# Tuning a minibinder against a bacterial YheU family protein

The starting design was a helical minibinder of 79 residues, and it had no convincing resting place on its target, a bacterial YheU family protein. All structures and outcomes described here came from computer predictions, and none was measured in an experiment.

Target sequence: MTSDAYTLIPHEQLSSDALEGVIEEYINREGTDYGEIEYDFATKKQQVLNQLQKKIAFIVFDHDSQSVSVMHKDELA

Starting binder sequence: PSLEEILQIILSGETSEEGFEKYKEAAKLDPKFRDLAEELEREAEADAAKNGSVTGRAYRNMTIKIIAHLFSLIRKENQ

This is the structural model for those sequences.
């Protein structure tokens, strides 16, 4: 039970449309300086997807904010 | 309908818009899910006022929030 703050969402359960949207929102929310947005954005999306596939990162629902985000497993443990 | 049935209904949509519309129909049967759908539609209407229509990104966000909520409830019922 991921009890109090977060609920894990298996990325495999999401449609490709929904999964892409979660990844894009996460990258935009980081707010880092991606001066070459078009190129770095695509690369960053693939990096996040790889992390999800390797079970290093997880899509989570934050109950406090009622929003979806991406967290690394060390942050969840 | 059960929580698992509602989850499968929203996941069966080929697009996020289709999934959300299916959720709204199924959620009419459960007041707490109905209230969530109404709240998300108000957020979508605010987005539409900026963009002229509810965008595909807005539908994706709404659908993801609903799916997350359903997973949370399913986990609580199984505990």
């Amino acid at each position: 039970m991921t009890s109090d703050a977060y609920t894990l969402i298996p990325h495999e359960q999401l449609s490709s449309d929904a999964l892409e949207g979660v990844i894009e929102e996460y990258i935009n929310r980081e707010g880092t300086d991606y001066g070459e947005i078009e190129y770095d954005f695509a690369t960053k999306k693939q990096q996040v997807l790889n992390q999800l596939q390797k079970k290093i990162a997880f899509i989570v629902f934050d109950h406090d904010s009622q929003s979806v985000s991406v967290m690394h497993k060390d942050e969840l443990a | 309908p059960s929580l698992e049935e509602i989850l499968q209904i929203i996941l069966s949509g080929e697009t996020s818009e289709e999934g959300f519309e299916k959720y709204k129909e199924a959620a009419k049967l459960d007041p707490k899910f109905r209230d969530l759908a109404e709240e998300l539609e108000r957020e979508a209407e605010a987005d539409a006022a900026k963009n002229g229509s509810v965008t595909g990104r807005a539908y994706r966000n709404m659908t993801i929030k609903i799916i997350a909520h359903l997973f949370s409830l399913i986990r609580k019922e199984n505990q």

Each trial mutated the best design so far and compared the variant with it. Mutations were always in the binder, and were carried forward only if predicted binding improved.

## Trial 1: Ser16 and Arg60

This variant had lysine in place of Ser16, in helix 2, and valine in place of Arg60, in helix 4. With the binder's placement uncertain, neither original residue had identifiable partners. Predicted binding was reduced. The variant could not be placed reliably either, so contacts offered no explanation.

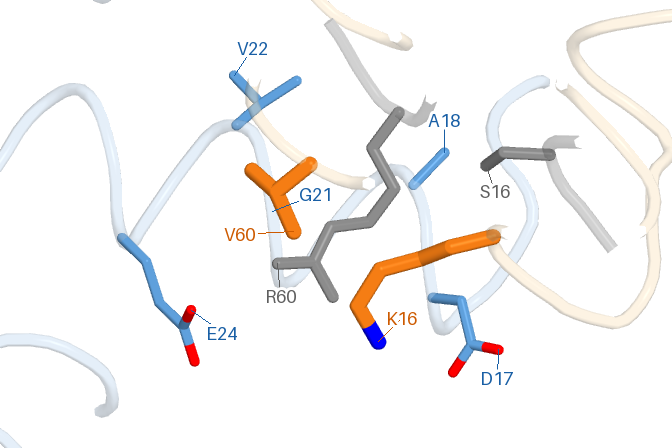
Lysine in place of Ser16 and valine in place of Arg60, with old side chains gray, new ones orange, and target residues including Asp17 and Glu24 blue. Each close-up shows one of several predicted models, with close polar atoms joined by dashes; a bond that most other predictions lack is treated as absent in the text.

## Trial 2: Arg60 and Ala68

Helix 4 received tyrosine in place of Arg60 and phenylalanine in place of Ala68, two residues without dependable contacts. The pair reduced predicted binding. The binder's position stayed uncertain, and neither aromatic ring could be blamed individually.

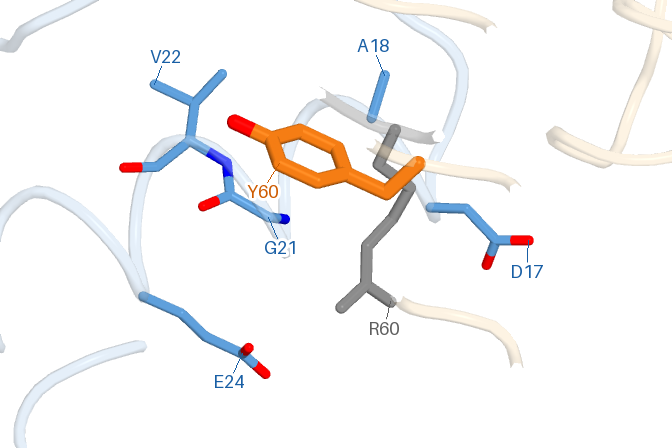
Tyrosine in place of Arg60, with target residues including Asp17, Gly21 and Glu24.

## Trial 3: Ser16

Arginine went in place of Ser16, a small polar residue whose partners were unresolved. Predicted binding was reduced. The longer, positively charged side chain produced no trustworthy complex from which to read a cause.

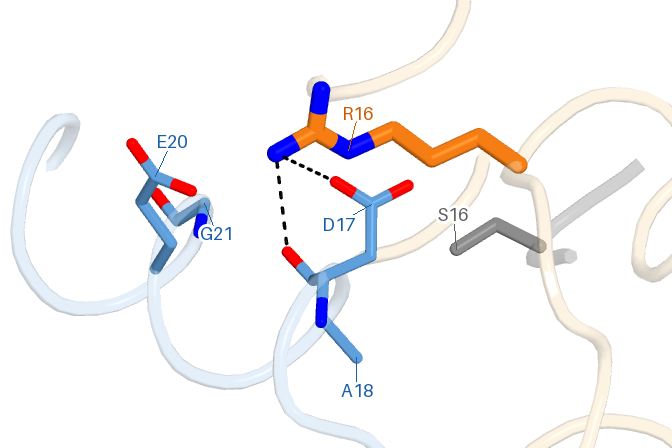
Arginine in place of Ser16, with the target's Asp17, Ala18, Glu20 and Gly21.

## Trial 4: Ala68

Tryptophan in place of Ala68 exchanged a methyl group with no established contacts for a bulky double ring. The result was reduced predicted binding. The binder still lacked a clear site, leaving the reason open.

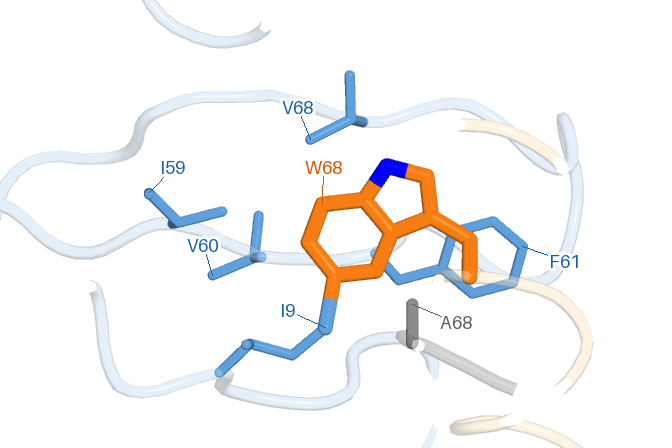
Tryptophan in place of Ala68, with target residues including Ile9, Phe61 and Val68.

## Trial 5: Ile64 and Ala68

Phenylalanine went in place of both Ile64 and Ala68, about a turn apart on helix 4 and neither with assignable partners. Together they reduced predicted binding. The added hydrophobic surface did not settle the binder, and the two effects could not be separated.

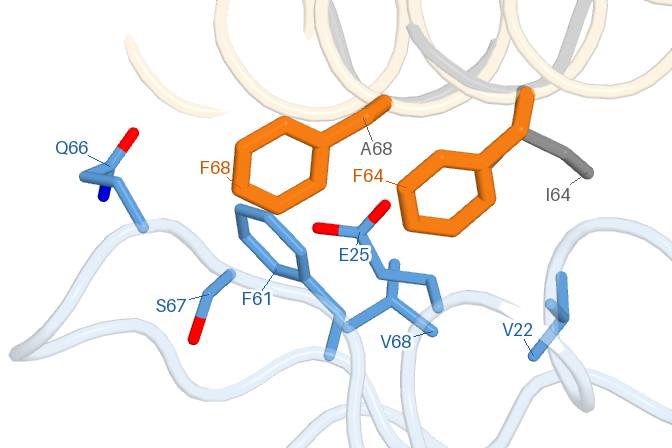
Phenylalanine in place of Ile64 and Ala68, with the old binder overlaid on the new pose and target residues including Val22, Phe61 and Val68.

## Trial 6: Ser16 and Lys65

Asparagine in place of Ser16 was paired with serine in place of Lys65, in helix 4. What the originals touched was unknown. Predicted binding was reduced, with no reliable interface to explain why, and the starting design remained the best design so far.

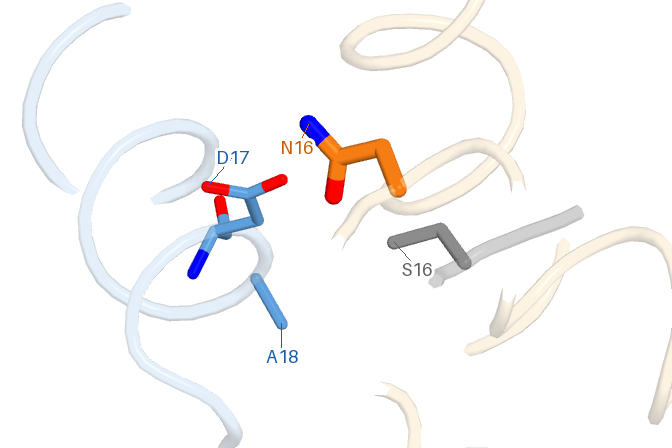
Asparagine in place of Ser16, with the target's Asp17 and Ala18.

## Trial 7: Leu11 and Ser12

Helix 1 received methionine in place of Leu11 and threonine in place of Ser12, neither of which had defined contacts. Predicted binding improved greatly, and both mutations were carried forward.

The binder now had a well-defined position. Met11 lay against the target's Gln13 and Leu14, and its backbone hydrogen-bonded to that of the target's Ser15. Thr12 only grazed Gln13 and Ser15. Flexible, unbranched methionine may have fitted this stretch better than leucine, but neither mutation was tested alone, so the credit belonged to the pair.

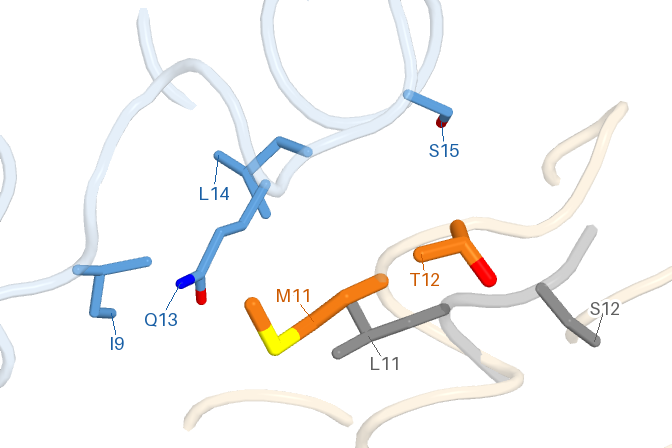
Methionine in place of Leu11 and threonine in place of Ser12, with the old binder overlaid on the new pose and the target's Ile9, Gln13, Leu14 and Ser15.

## Trial 8: Ile64

Tryptophan went in place of Ile64, which rested against the target's Gly21, Val22 and Val68. This reduced predicted binding. Trp64 kept Val22 and Val68 but traded Gly21 for the target's Glu25. Elsewhere, the binder's Met11 lost the target's Gln13, and its Arg57 lost a hydrogen bond to the target's Asn28. The ring was probably too large for such a close approach between helices.

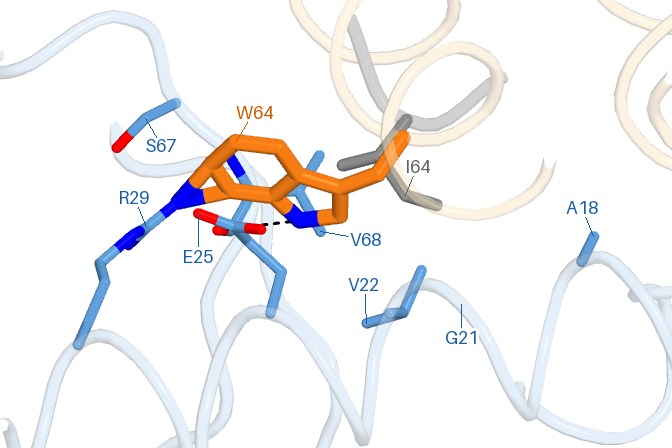
Tryptophan in place of Ile64, with target residues including Gly21, Val22, Glu25 and Val68.

## Trial 9: Asn61

In helix 4, arginine went in place of Asn61, which only just reached the target's Glu25. Predicted binding improved, and the mutation was kept. Arg61 packed against Glu25, while the binder's Arg57 gained contact with the target's Glu24 and gave up its hydrogen bond to Asn28. A longer, positive side chain plausibly suited this acidic patch, although Arg61 formed no salt bridge here.

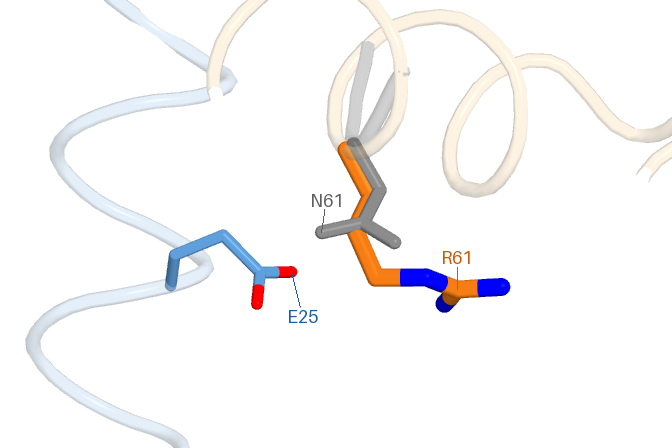
Arginine in place of Asn61, with the target's Glu25.

## Trial 10: Gly13

Alanine went in place of Gly13, a loop residue whose backbone hydrogen-bonded to the target's Ser15. With predicted binding improved, this became the best design so far. Ala13 kept that bond, and the binder's Thr63 gained packing against the target's Ala18. Alanine allows fewer backbone shapes than glycine, so it may have steadied the loop.

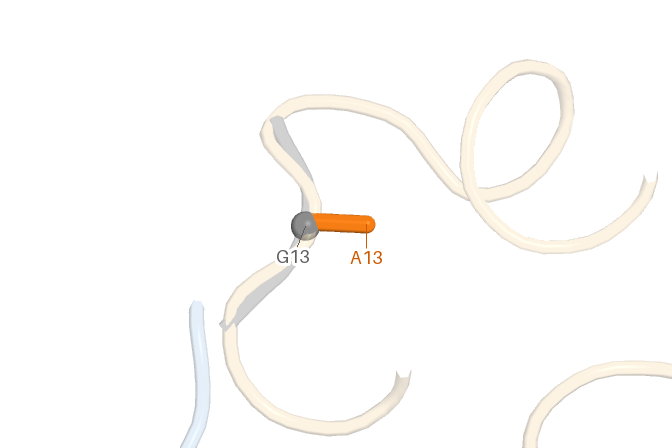
Alanine in place of Gly13, with no target residue near enough to be drawn.

## Trial 11: Arg57 and Phe71

Helix 4 took valine in place of both Arg57 and Phe71. The arginine had leaned on the target's Glu24 and Phe41, and the phenylalanine on its Thr7, Ile9 and Phe61. Predicted binding was reduced.

Val57 merely brushed Glu24, and Val71 retained only Phe61. The binder's Arg60 gained a salt bridge to the target's Asp17 and no longer sat near its positive Lys45, but the lost packing apparently mattered more. Either valine, or both, could have been responsible.

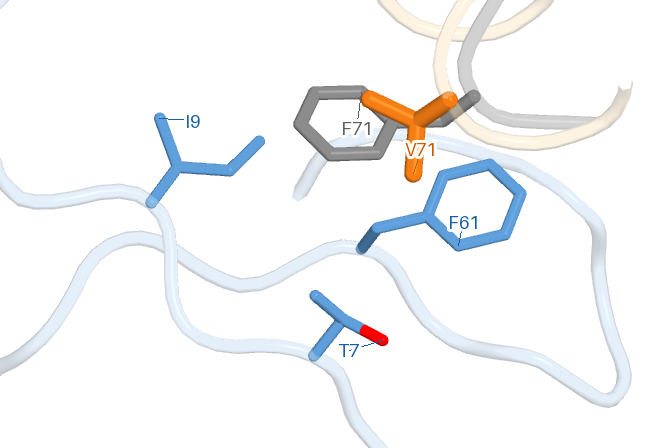
Valine in place of Phe71, with the target's Thr7, Ile9 and Phe61.

## Trial 12: Arg60

Aspartate went in place of Arg60. The arginine lay across the target's Asp17, Glu20, Gly21 and Glu24 and formed salt bridges with the glutamates, though it also sat near the target's like-charged Lys45. Predicted binding was sharply reduced.

Asp60 lost the packing and bridges and put a negative charge beside Asp17 and Glu20, probably turning attraction into repulsion. The binder's Ser16 also lost a hydrogen bond to Asp17, and its Arg57 came away from the target's Glu24 and Phe41.

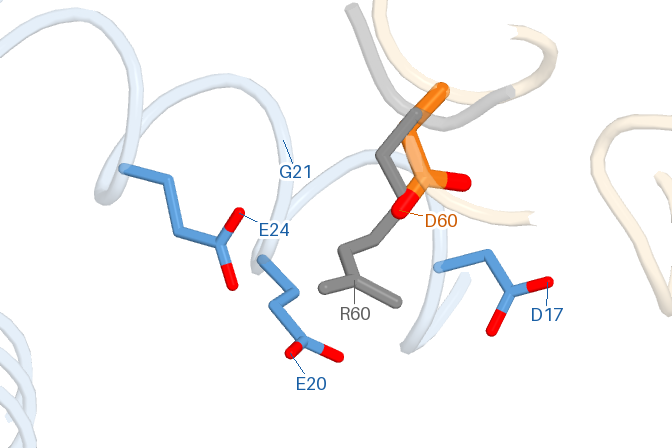
Aspartate in place of Arg60, with the target's Asp17, Glu20, Gly21 and Glu24.

## Trial 13: Arg75

Late in helix 4, leucine went in place of Arg75, which touched the target's Phe61 and His63 and hydrogen-bonded to the histidine. Predicted binding was essentially unchanged, so arginine stayed. Leu75 kept only the packing against His63, suggesting that the other interactions added little on balance.

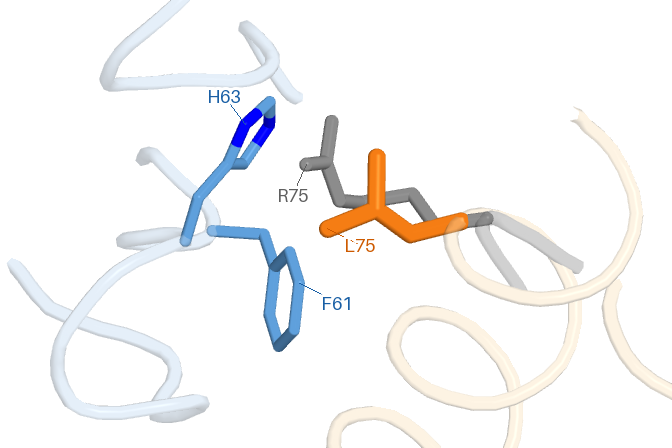
Leucine in place of Arg75, with the target's Phe61 and His63.

## Trial 14: Ser16

Histidine went in place of Ser16, which hydrogen-bonded to the target's Asp17 through both backbone and side chain. A large reduction in predicted binding followed.

His16 pressed against Asp17 without those bonds. The binder's Arg57 lost its packing too, and a new salt bridge from its Arg61 to the target's Glu25 did not make up the difference. Serine's small size and hydroxyl likely allowed a geometry that the ring could not reproduce.

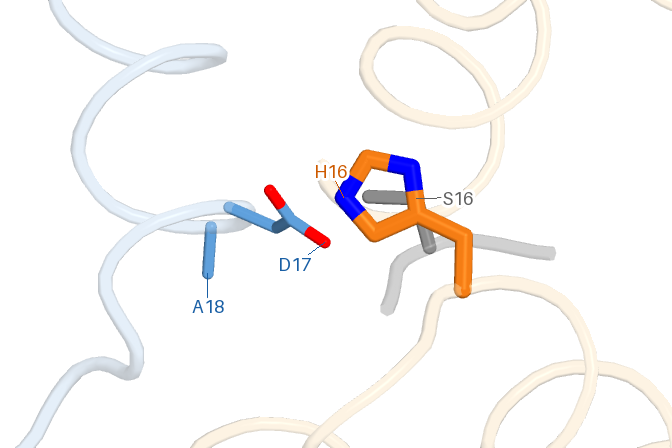
Histidine in place of Ser16, with the target's Asp17 and Ala18.

## Trial 15: Thr63

Helix 4 received phenylalanine in place of Thr63, which sat against the target's Ala18. The mutation greatly reduced predicted binding.

Phe63 still met Ala18, but the surrounding interface shifted. The binder's Met11 lost the target's Gln13, its Arg57 lost the target's Phe41, and its Arg60 swapped a salt bridge with the target's Glu20 for one with Asp17. Although the binder's Ile67 gained the target's Val68, the ring seemed to have wedged the proteins into a poorer fit.

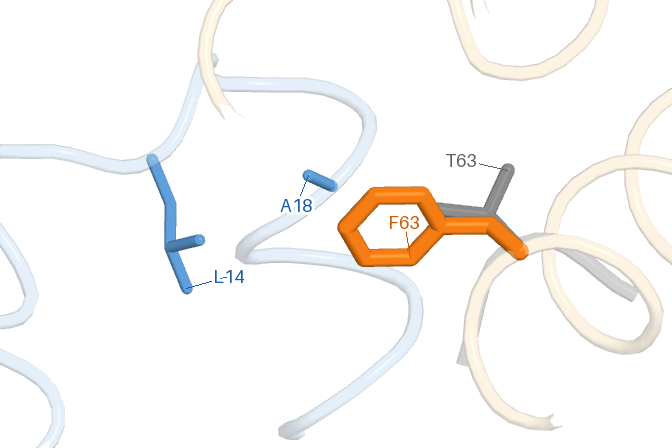
Phenylalanine in place of Thr63, with the target's Leu14 and Ala18.

## Trial 16: Phe71

Leucine went in place of Phe71, whose ring covered the target's Thr7, Ile9 and Phe61. Predicted binding held about level, and phenylalanine was retained. Leu71 lost Thr7 but still reached Ile9 and Phe61, so a sizeable hydrophobic side chain appeared sufficient without being aromatic.

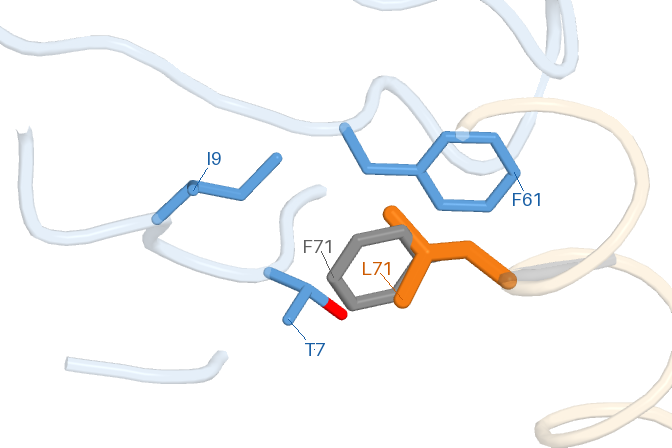
Leucine in place of Phe71, with the target's Thr7, Ile9 and Phe61.

## Trial 17: Glu14

Proline went in place of Glu14, a loop residue in glancing contact with the target's Asp17. This left predicted binding about the same, and the mutation was not kept. Pro14 touched Asp17 just as lightly, consistent with a side chain that contributed little to the interface.

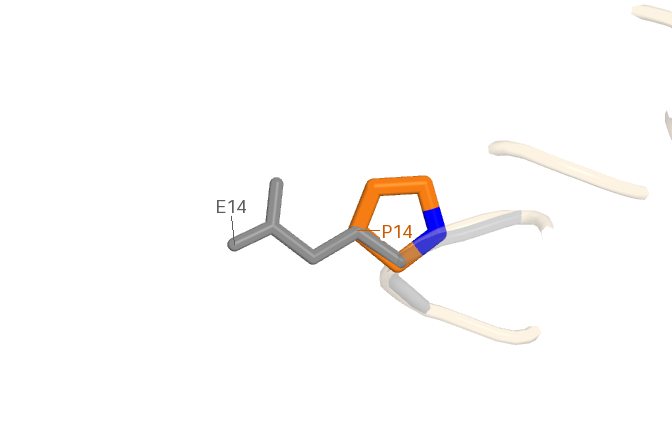
Proline in place of Glu14, with no target residue close enough to appear.

## Trial 18: Arg60

Lysine in place of Arg60 preserved the charge of the residue that spanned the target's Asp17, Glu20, Gly21 and Glu24. Predicted binding was reduced.

Lys60 kept the salt bridges to Glu20 and Glu24 but no longer packed against Glu24. The binder's Arg57, Arg61 and Thr63 lost packing against the target's Phe41, Glu25 and Ala18, respectively. Charge alone seemed insufficient, and arginine's broad, flat tip may have helped seat the whole helix.

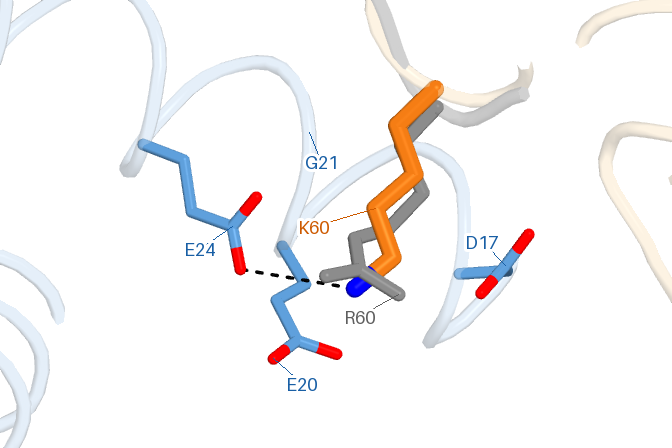
Lysine in place of Arg60, with the target's Asp17, Glu20, Gly21 and Glu24.

## The best design overall

The highest-ranked variant came from trial 10. It carried methionine in place of Leu11, threonine in place of Ser12, alanine in place of Gly13 and arginine in place of Asn61. Its predicted binding was greatly improved over the start, and its interface was modelled with confidence.

Final binder sequence: PSLEEILQIIMTAETSEEGFEKYKEAAKLDPKFRDLAEELEREAEADAAKNGSVTGRAYRRMTIKIIAHLFSLIRKENQ

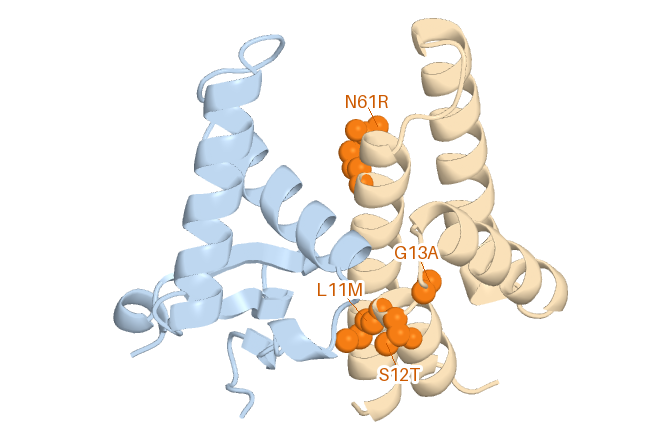
The whole final complex, with the target pale blue, the binder pale orange, and side chains that differ from the start as orange spheres.

## What this target wants from a binder

Along the target's acidic helix, the predictions favored long, positive side chains. Arginine at binder position 60 bridged the target's Glu20 and Glu24, where lysine ranked lower and aspartate far lower. Arginine also beat asparagine at position 61, opposite the target's Glu25. The binder's Arg57 extended this face, though it was never mutated alone.

Against the target's stretch from Gln13 to Asp17, they favored a close fit with backbone hydrogen bonds, supplied by a binder segment with Met11 and Thr12 as a pair, alanine at 13, and a small, hydrogen-bonding serine at 16.

Modest side chains, threonine at binder position 63 and isoleucine at 64, suited the target's Ala18, Gly21 and Val22, while its Ile9 and Phe61 accepted phenylalanine or leucine at binder position 71. Positions 14 and 75 tolerated the replacements tried. The changes to avoid, according to the predictions, were negative charge at position 60 and bulky rings at positions 16, 63 and 64.